# Minibinder design against a Bacillus SAM-dependent methyltransferase

An isoleucine in a glycine-rich loop marked this site on a Bacillus SAM-dependent methyltransferase, offering a hydrophobic foothold among charged side chains.

Target sequence: MYTYYSNRASEYEAVYNRNDPVRQAEQKMLEQKLKDICIGRKVLEVACGTGYWTKYVTDVAAHITAIDYSDEVLAIAKEKELSKEKVTFQKGDAFKLEQMKDIFQGAYANFWFSHIKKEEITSFLIQFHHVLEKGAIVCFADNLYNEGIGGELIRKDGDINTYKIRTLSTGERYEIIKNYYTQEELQSILEPFALDLNFHIGECFWWVTYKVK

Starting minibinder: MKYDYRGRMITLAEAKRLLQEAMASGDKDARDALLAILRRILYSDPQNAEARAINKEFAPDGYFDNA

In silico complex, binder last:
Amino acid sequence: MYTYYSNRASEYEAVYNRNDPVRQAEQKMLEQKLKDICIGRKVLEVACGTGYWTKYVTDVAAHITAIDYSDEVLAIAKEKELSKEKVTFQKGDAFKLEQMKDIFQGAYANFWFSHIKKEEITSFLIQFHHVLEKGAIVCFADNLYNEGIGGELIRKDGDINTYKIRTLSTGERYEIIKNYYTQEELQSILEPFALDLNFHIGECFWWVTYKVK
Amino acid sequence: MKYDYRGRMITLAEAKRLLQEAMASGDKDARDALLAILRRILYSDPQNAEARAINKEFAPDGYFDNA
């Protein structure tokens, strides 16, 4: 999975620019949601990629610490030349967040949750919330499952995770974890950590916001 | 059944032909617009065999997922 996104870095943002009005409208709604949760706050962005979402919230946040594990996508993110007073891009492991020294007032992760092994979700969430203050505002966003779209969803015997094949423009093929969730599943997973869970279910994407208990 | 494509009402057979033309000419904007029509058809009718076949033929892996 890391290797796929690292090697995809040069073509990474093309997906955000699809000529699909409904998809574009949903992306714009998410942008505004992120601005609302980031305004005036010290924020953590997990799996920031090339900084696509980071650039939309930089002007309204007090500060954004944006982490990704891939040096390649971070190099592209730094080339956006966002204000260094407002944004710190740094290499970070989403599964080792307890090593961070800051406590954040808000946090988001876009298109990351689907790539977490189901066995690791609780561990991730514990570490994620450890670096957030009580009452911090959180947003997770990810793709909805649509049968017949986006390639075969691969299931393996004895494995609760699902997978998809991704093909780069070079022809290189990768198998990635891609887990899809219903609102009910997300409610159960997040409820132990969350007050005021609020879901949006579109055609293309879902997102959830909440306050940290 | 007809679908709006840039103000023009087209069938799935016409969408397939237009996709073939867009791919041959490298017209990514037309490709994206036509694939968006397929996405909406499959959102409303996921068992539409003609739309599924066209999507499988023309949409790259991961085209419809962010990340």
């Amino acid at each position: 999975m890391y290797t796929y996104y690292s090697n995809r870095a040069s073509e990474y943002e093309a997906v955000y620019n699809r000529n699909d009005p409904v998809r574009q409208a949903e992306q714009k709604m998410l942008e505004q949601k992120l601005k609302d949760i980031c305004i005036g706050r010290k924020v953590l962005e997990v799996a920031c990629g090339t900084g696509y979402w980071t650039k939309y919230v930089t002007d309204v946040a007090a500060h954004i610490t944006a982490i990704d594990y891939s040096d390649e996508v971070l190099a592209i993110a730094k080339e956006k030349e966002l204000s260094k007073e407002k944004v710190t891009f740094q290499k970070g492991d989403a599964f080792k967040l307890e090593q961070m020294k800051d406590i954040f007032q808000g946090a988001y992760a876009n298109f990351w949750f689907s790539h977490i092994k189901k066995e690791e979700i609780t561990s991730f969430l514990i570490q994620f919330h450890h670096v957030l203050e009580k009452g911090a505002i959180v947003c997770f966003a990810d793709n909805l499952y649509n049968e017949g779209i986006g390639g075969e969803l691969i299931r393996k015997d004895g494995d609760i995770n699902t997978y998809k094949i991704r093909t780069l423009s070079t022809g290189e093929r990768y198998e990635i974890i891609k887990n899809y969730y219903t609102q009910e599943e997300l409610q159960s997973i997040l409820e132990p950590f969350a007050l005021d869970l609020n879901f949006h279910i579109g055609e293309c994407f879902w997102w959830v916001t909440y306050k940290v208990k | 059944m007809k679908y709006d494509y840039r103000g023009r009402m087209i069938t799935l057979a016409e969408a397939k032909r237009l996709l073939q033309e867009a791919m041959a000419s490298g017209d990514k904007d037309a490709r994206d617009a036509l694939l968006a029509i397929l996405r909406r058809i499959l959102y409303s009718d996921p068992q539409n065999a003609e739309a599924r076949a066209i999507n499988k033929e023309f949409a790259p892996d991961g085209y419809f997922d962010n990340a």

All structures and effects on binding were computed, and none was measured.

The binder's second helix lay against target residues R18, N19, D20, V22 and E203 and reached that isoleucine, I149. Its third helix met the target's E147 and G148, while its tail extended toward target V15 and R166.

## 1. N55H/F64Y

Binder N55, in the third helix, hydrogen-bonded to the backbone of target G148, and tail residue F64 rested on target I149. Predicted affinity rose, making this variant the current lead. H55 now joined Y64 against I149, and Y64 preserved a backbone hydrogen bond to target R23. Fuller packing around the isoleucine may have helped, though neither mutation was tested alone.

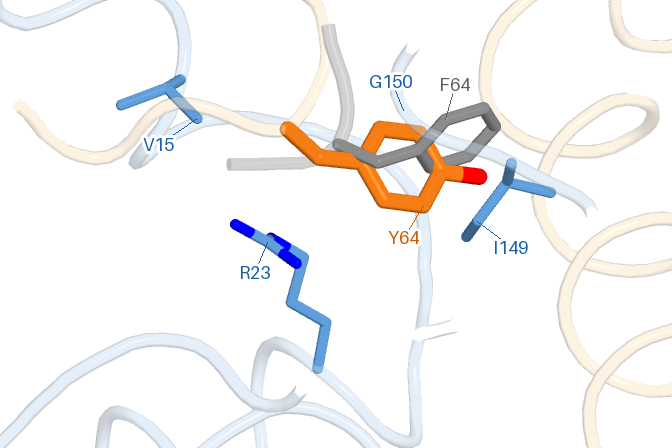
F64Y near target V15, R23 and I149, with the old side chain gray, the new one orange and target residues blue. Each close-up shows one of several predicted models, with close polar atoms joined by dashes; only those that persist from model to model count as bonds in the text.

## 2. Y63D/Y64I

In the binder's tail, Y63 lay against target R18, and Y64 contacted target R23 and I149. The calculation strongly disfavored the pair. D63 formed a salt bridge with target R166, while the backbone bond from position 64 switched to R18. The new charge pair apparently could not compensate for losing two aromatic rings and rearranging the tail.

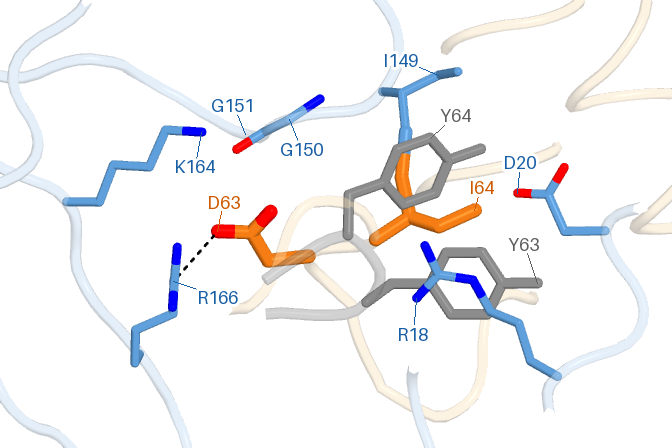
Y63D/Y64I with target R18, I149, G150 and R166.

## 3. A33G/A36T

On the second helix, binder A33 grazed target N19 and A36 sat against target D20. Predicted affinity fell sharply. T36 added a hydrogen bond to D20, but binder D29 lost some contact with N19. Both replacements favor helices less than alanine does, a possible cause.

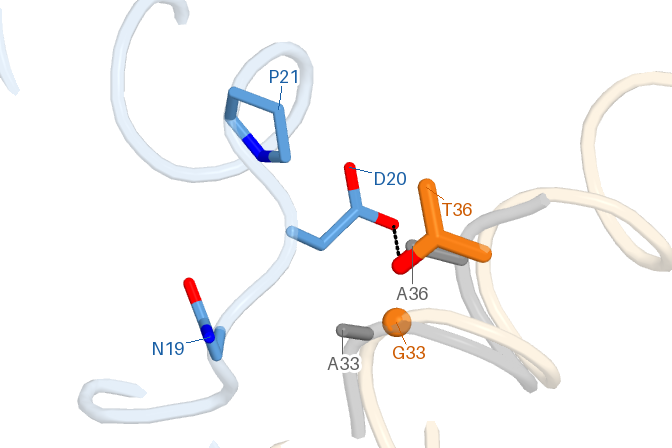
A33G/A36T beside target N19, D20 and P21.

## 4. D29N/Y63H

Binder D29 hydrogen-bonded to target N19, and Y63 held target R18 through packing and a backbone bond. This variant was expected to be a much weaker binder. Both replacements kept those hydrogen bonds, although packing on N19 disappeared, as did bonds elsewhere to target T167 and N143. These modest changes did not clearly explain the size of the loss.

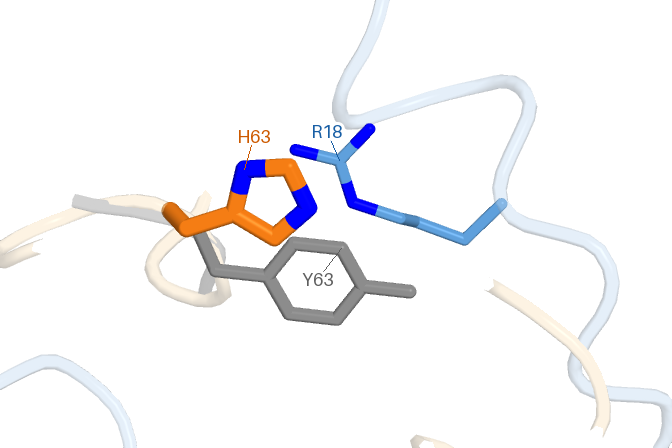
Y63H against target R18.

## 5. R39L/L42E

From the second helix, binder R39 formed salt bridges with target D20 and E203 and leaned on I149 and C204; binder L42 also touched I149. The result was a large predicted loss. L39 merely brushed target N146, and E42 found no lasting partner. Removing both charge pairing and hydrophobic cover was the likely cost.

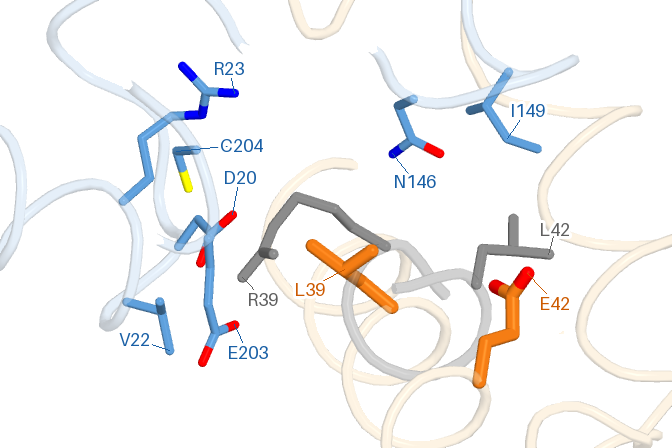
R39L/L42E among target D20, N146, I149 and E203.

## 6. Y43K/A67H

Binder Y43 rested on target E203, while the terminal A67 contacted target F111 and H115. The change was computed to be highly unfavorable. H67 gained contacts with target Y5, R8, Y12, V15 and Y16, but K43 hardly reached E203. An opposite charge seemed a poor substitute for the ring's packing, although H67 may have carried its own cost.

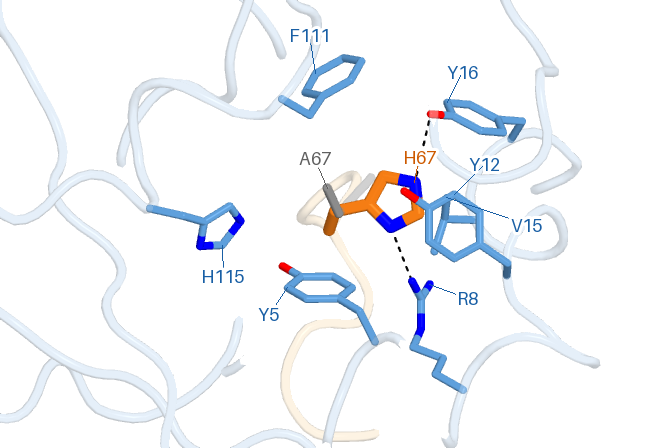
A67H among target Y5, Y12, Y16, F111 and H115.

## 7. Y64K/N66W

Binder Y64 covered target I149, and N66 nestled among target V15, Y16, F111 and F205, hydrogen-bonding to R23 and N143. Predicted affinity dropped steeply, and no reliable bound arrangement emerged. Tryptophan may have been too bulky for that space, and lysine less suited to the isoleucine.

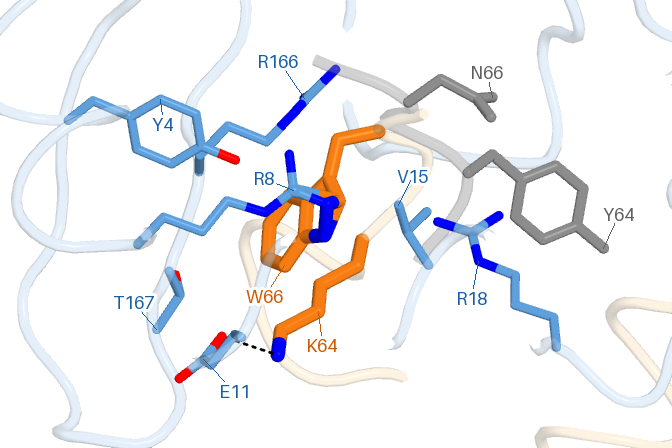
Y64K/N66W with target R8, V15, R18 and R166.

## 8. R39N/L42S

Binder R39 bridged target D20 and E203 and, with L42, covered target I149. These mutations were heavily disfavored by the calculation, which could not place the binder with confidence. The short, neutral replacements probably lacked the charge for the acids and the nonpolar surface for I149.

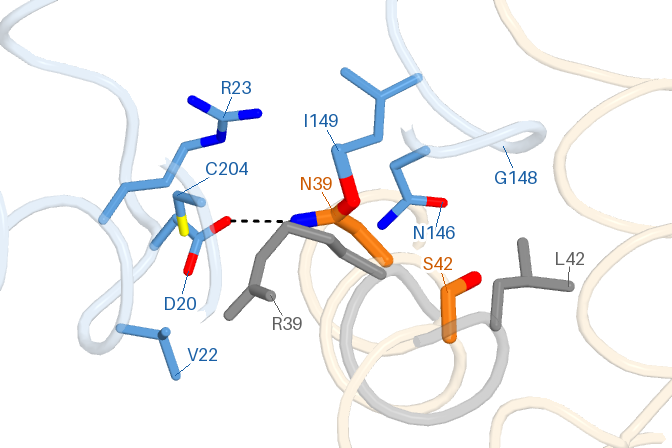
R39N/L42S with target D20, I149 and C204.

## 9. A33E/Y43K

Binder A33 sat at the edge of target N19, and Y43 lay on target E203. Predicted affinity fell. E33 made a backbone-to-backbone hydrogen bond with N19, while K43 again made only glancing contact. Lost tyrosine packing was a plausible cause, though binder D29 also loosened from N19.

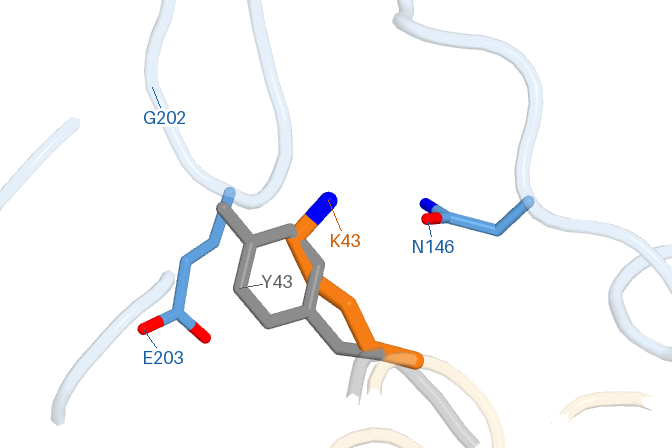
Y43K near target N146, G202 and E203.

## 10. R39Q/R40M

Both binder arginines paired with target E203, with R39 also reaching target D20 and R40 touching target V22. A much weaker binder was predicted, with no dependable pose. Glutamine and methionine retained some length but no charge, suggesting that this acidic patch needed positive partners.

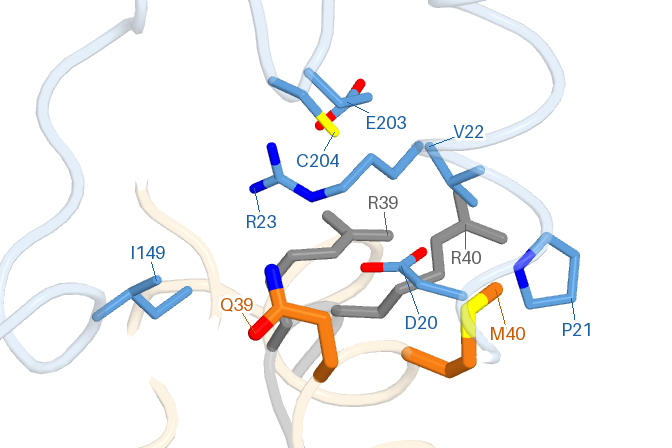
R39Q/R40M with target D20, V22 and E203.

## 11. D32I/A67R

Binder D32, on the second helix, lay against target R18 and N19, and A67 against target F111. The predicted loss was large, and the binding geometry was uncertain. Isoleucine removed a negative charge beside R18, and arginine may have crowded the tail's end; either could have contributed.

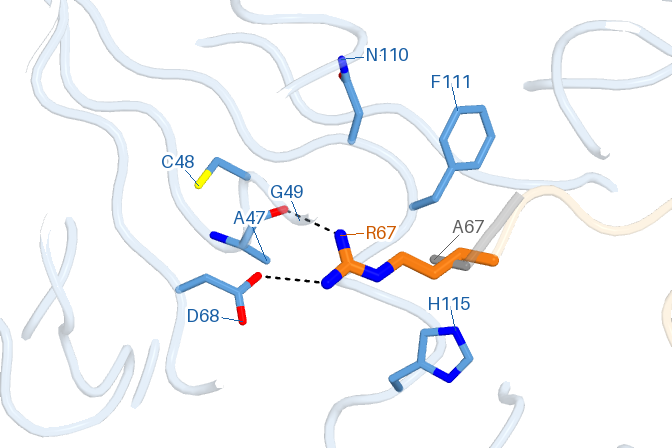
A67R with target D68, N110, F111 and H115.

## 12. R39F/L42F

Binder R39 and L42 shared target I149, with the arginine also engaging target D20 and E203. The double mutation was computed to be very unfavorable and gave no trustworthy complex. Aromatic bulk apparently could not replace the salt bridges, or did not fit here.

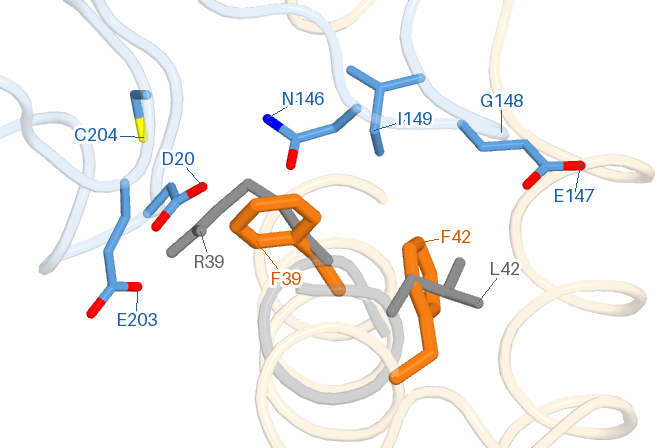
R39F/L42F with target D20, I149 and E203.

## 13. A33G/Y43S

Binder A33 scarcely met target N19, whereas Y43 packed against target E203. Predicted affinity fell far below that of the current lead. G33 remained peripheral, and S43 only skimmed target N146 and E203. Lost ring packing, a more flexible helix or both could have been responsible.

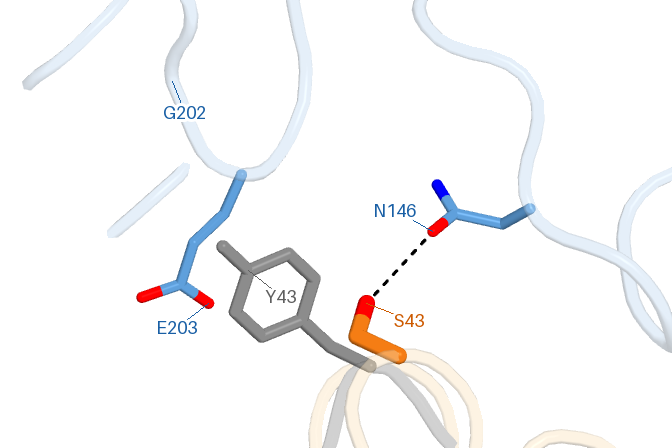
Y43S beside target N146, G202 and E203.

## 14. R39W/N66Y

Binder R39 paired with target D20 and E203, while N66 hydrogen-bonded to target R23 and N143. The calculation strongly disfavored this variant. W39 lay against target I149, E203 and C204 without salt bridges, and Y66 kept the surrounding packing while bonding to target Q27 and the V15 backbone. Those contacts probably could not offset the missing charge.

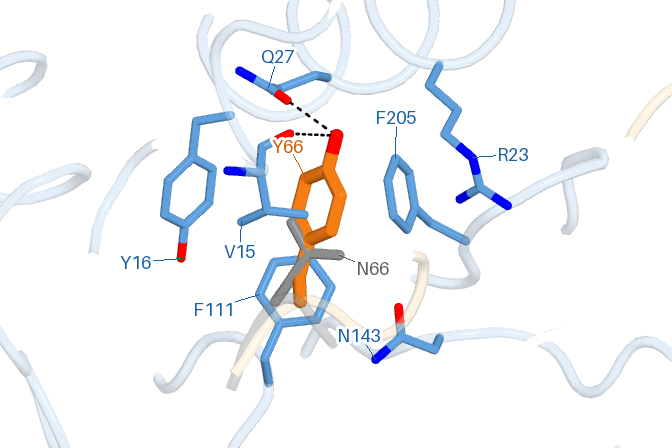
N66Y among target V15, Y16, Q27, F111 and F205.

## 15. R31L/R39Q

Binder R31 sat near the like charge of target R18, and R39 bridged the target's two acids. A large predicted loss followed, with the binder's placement unresolved. Any relief of repulsion at position 31 was presumably outweighed by losing the salt bridges.

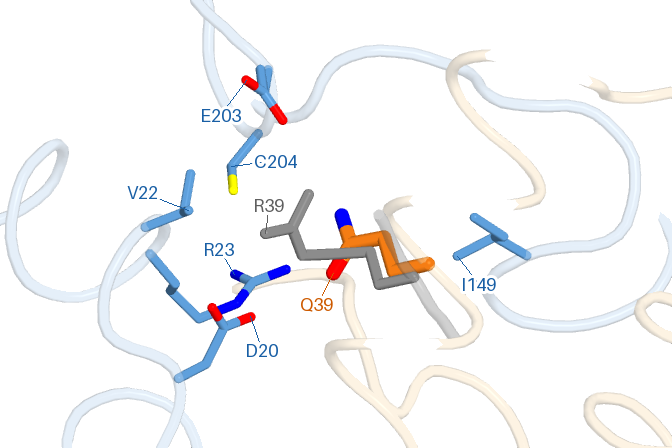
R39Q with target D20, I149, E203 and C204.

## 16. A33E/D65Q

Binder A33 lightly touched target N19, while tail residue D65 formed a salt bridge with target R166 and a backbone bond to target R8. This variant was expected to be a stronger binder and became the current lead. Q65 still rested on R166 and now hydrogen-bonded to target K178; E33 stayed marginal. Elsewhere, binder R52 gained a salt bridge with target E147, and binder D32 bonded to the N19 backbone as D29 let go. Those last gains had also appeared in disfavored variants, so Q65 seemed the likelier contributor, but its effect was not isolated.

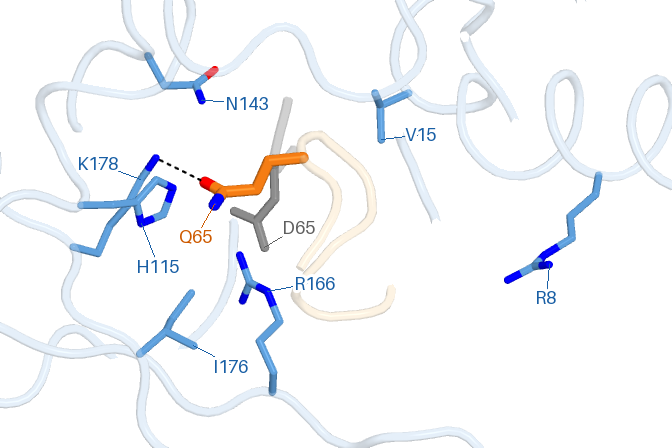
D65Q near target R8, R166 and K178.

## 17. Y43K/Y63F

In the new lead, binder Y43 lay on target E203 and Y63 on target R18. Predicted affinity dropped markedly, and no convincing pose remained. Position 63 lost only a hydroxyl, making the missing ring at 43 the more obvious suspect, though both may have mattered.

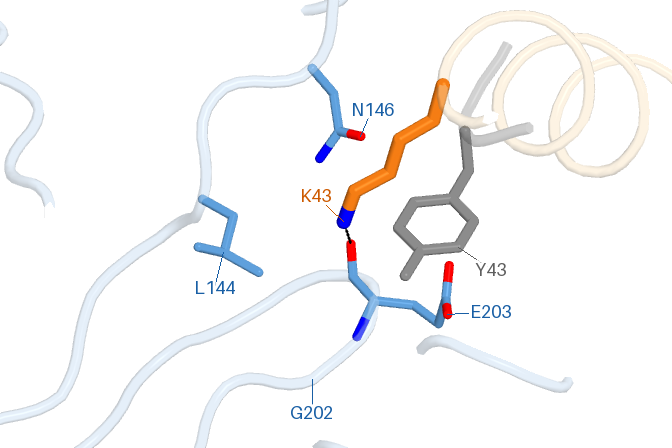
Y43K with target L144, N146, G202 and E203.

## What the target wanted from a binder

The best design by prediction carried A33E/N55H/F64Y/D65Q and had a confidently modelled interface.

Final sequence: MKYDYRGRMITLAEAKRLLQEAMASGDKDARDELLAILRRILYSDPQNAEARAIHKEFAPDGYYQNA

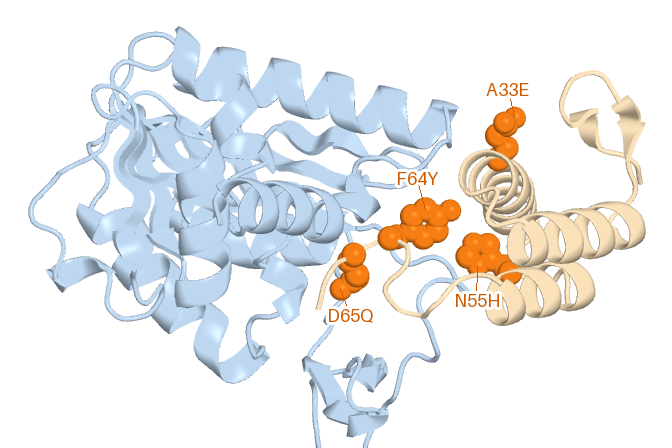
The final complex, with the target pale blue, the binder pale orange and side chains that differ from the start as orange spheres.

Because mutations came in pairs, preferences at single positions remained inferences. The predictions most consistently favored arginine at binder position 39, spanning target D20 and E203, and tyrosine at 43, lying on E203. Binder R40 added another salt bridge there, with the small A36 fitting against D20.

Around target I149, the calculation favored the rings of binder H55 and Y64. In the tail, it preferred tyrosine at 63 against target R18, glutamine at 65 toward target K178 (introduced together with binder E33), and the compact N66 and A67.

The predictions argued against neutral replacements for binder R39, lysine or serine at 43, glycine at 33, and bulky residues at the tail's end. Extra contacts elsewhere never restored predicted affinity once R39 or Y43 was gone.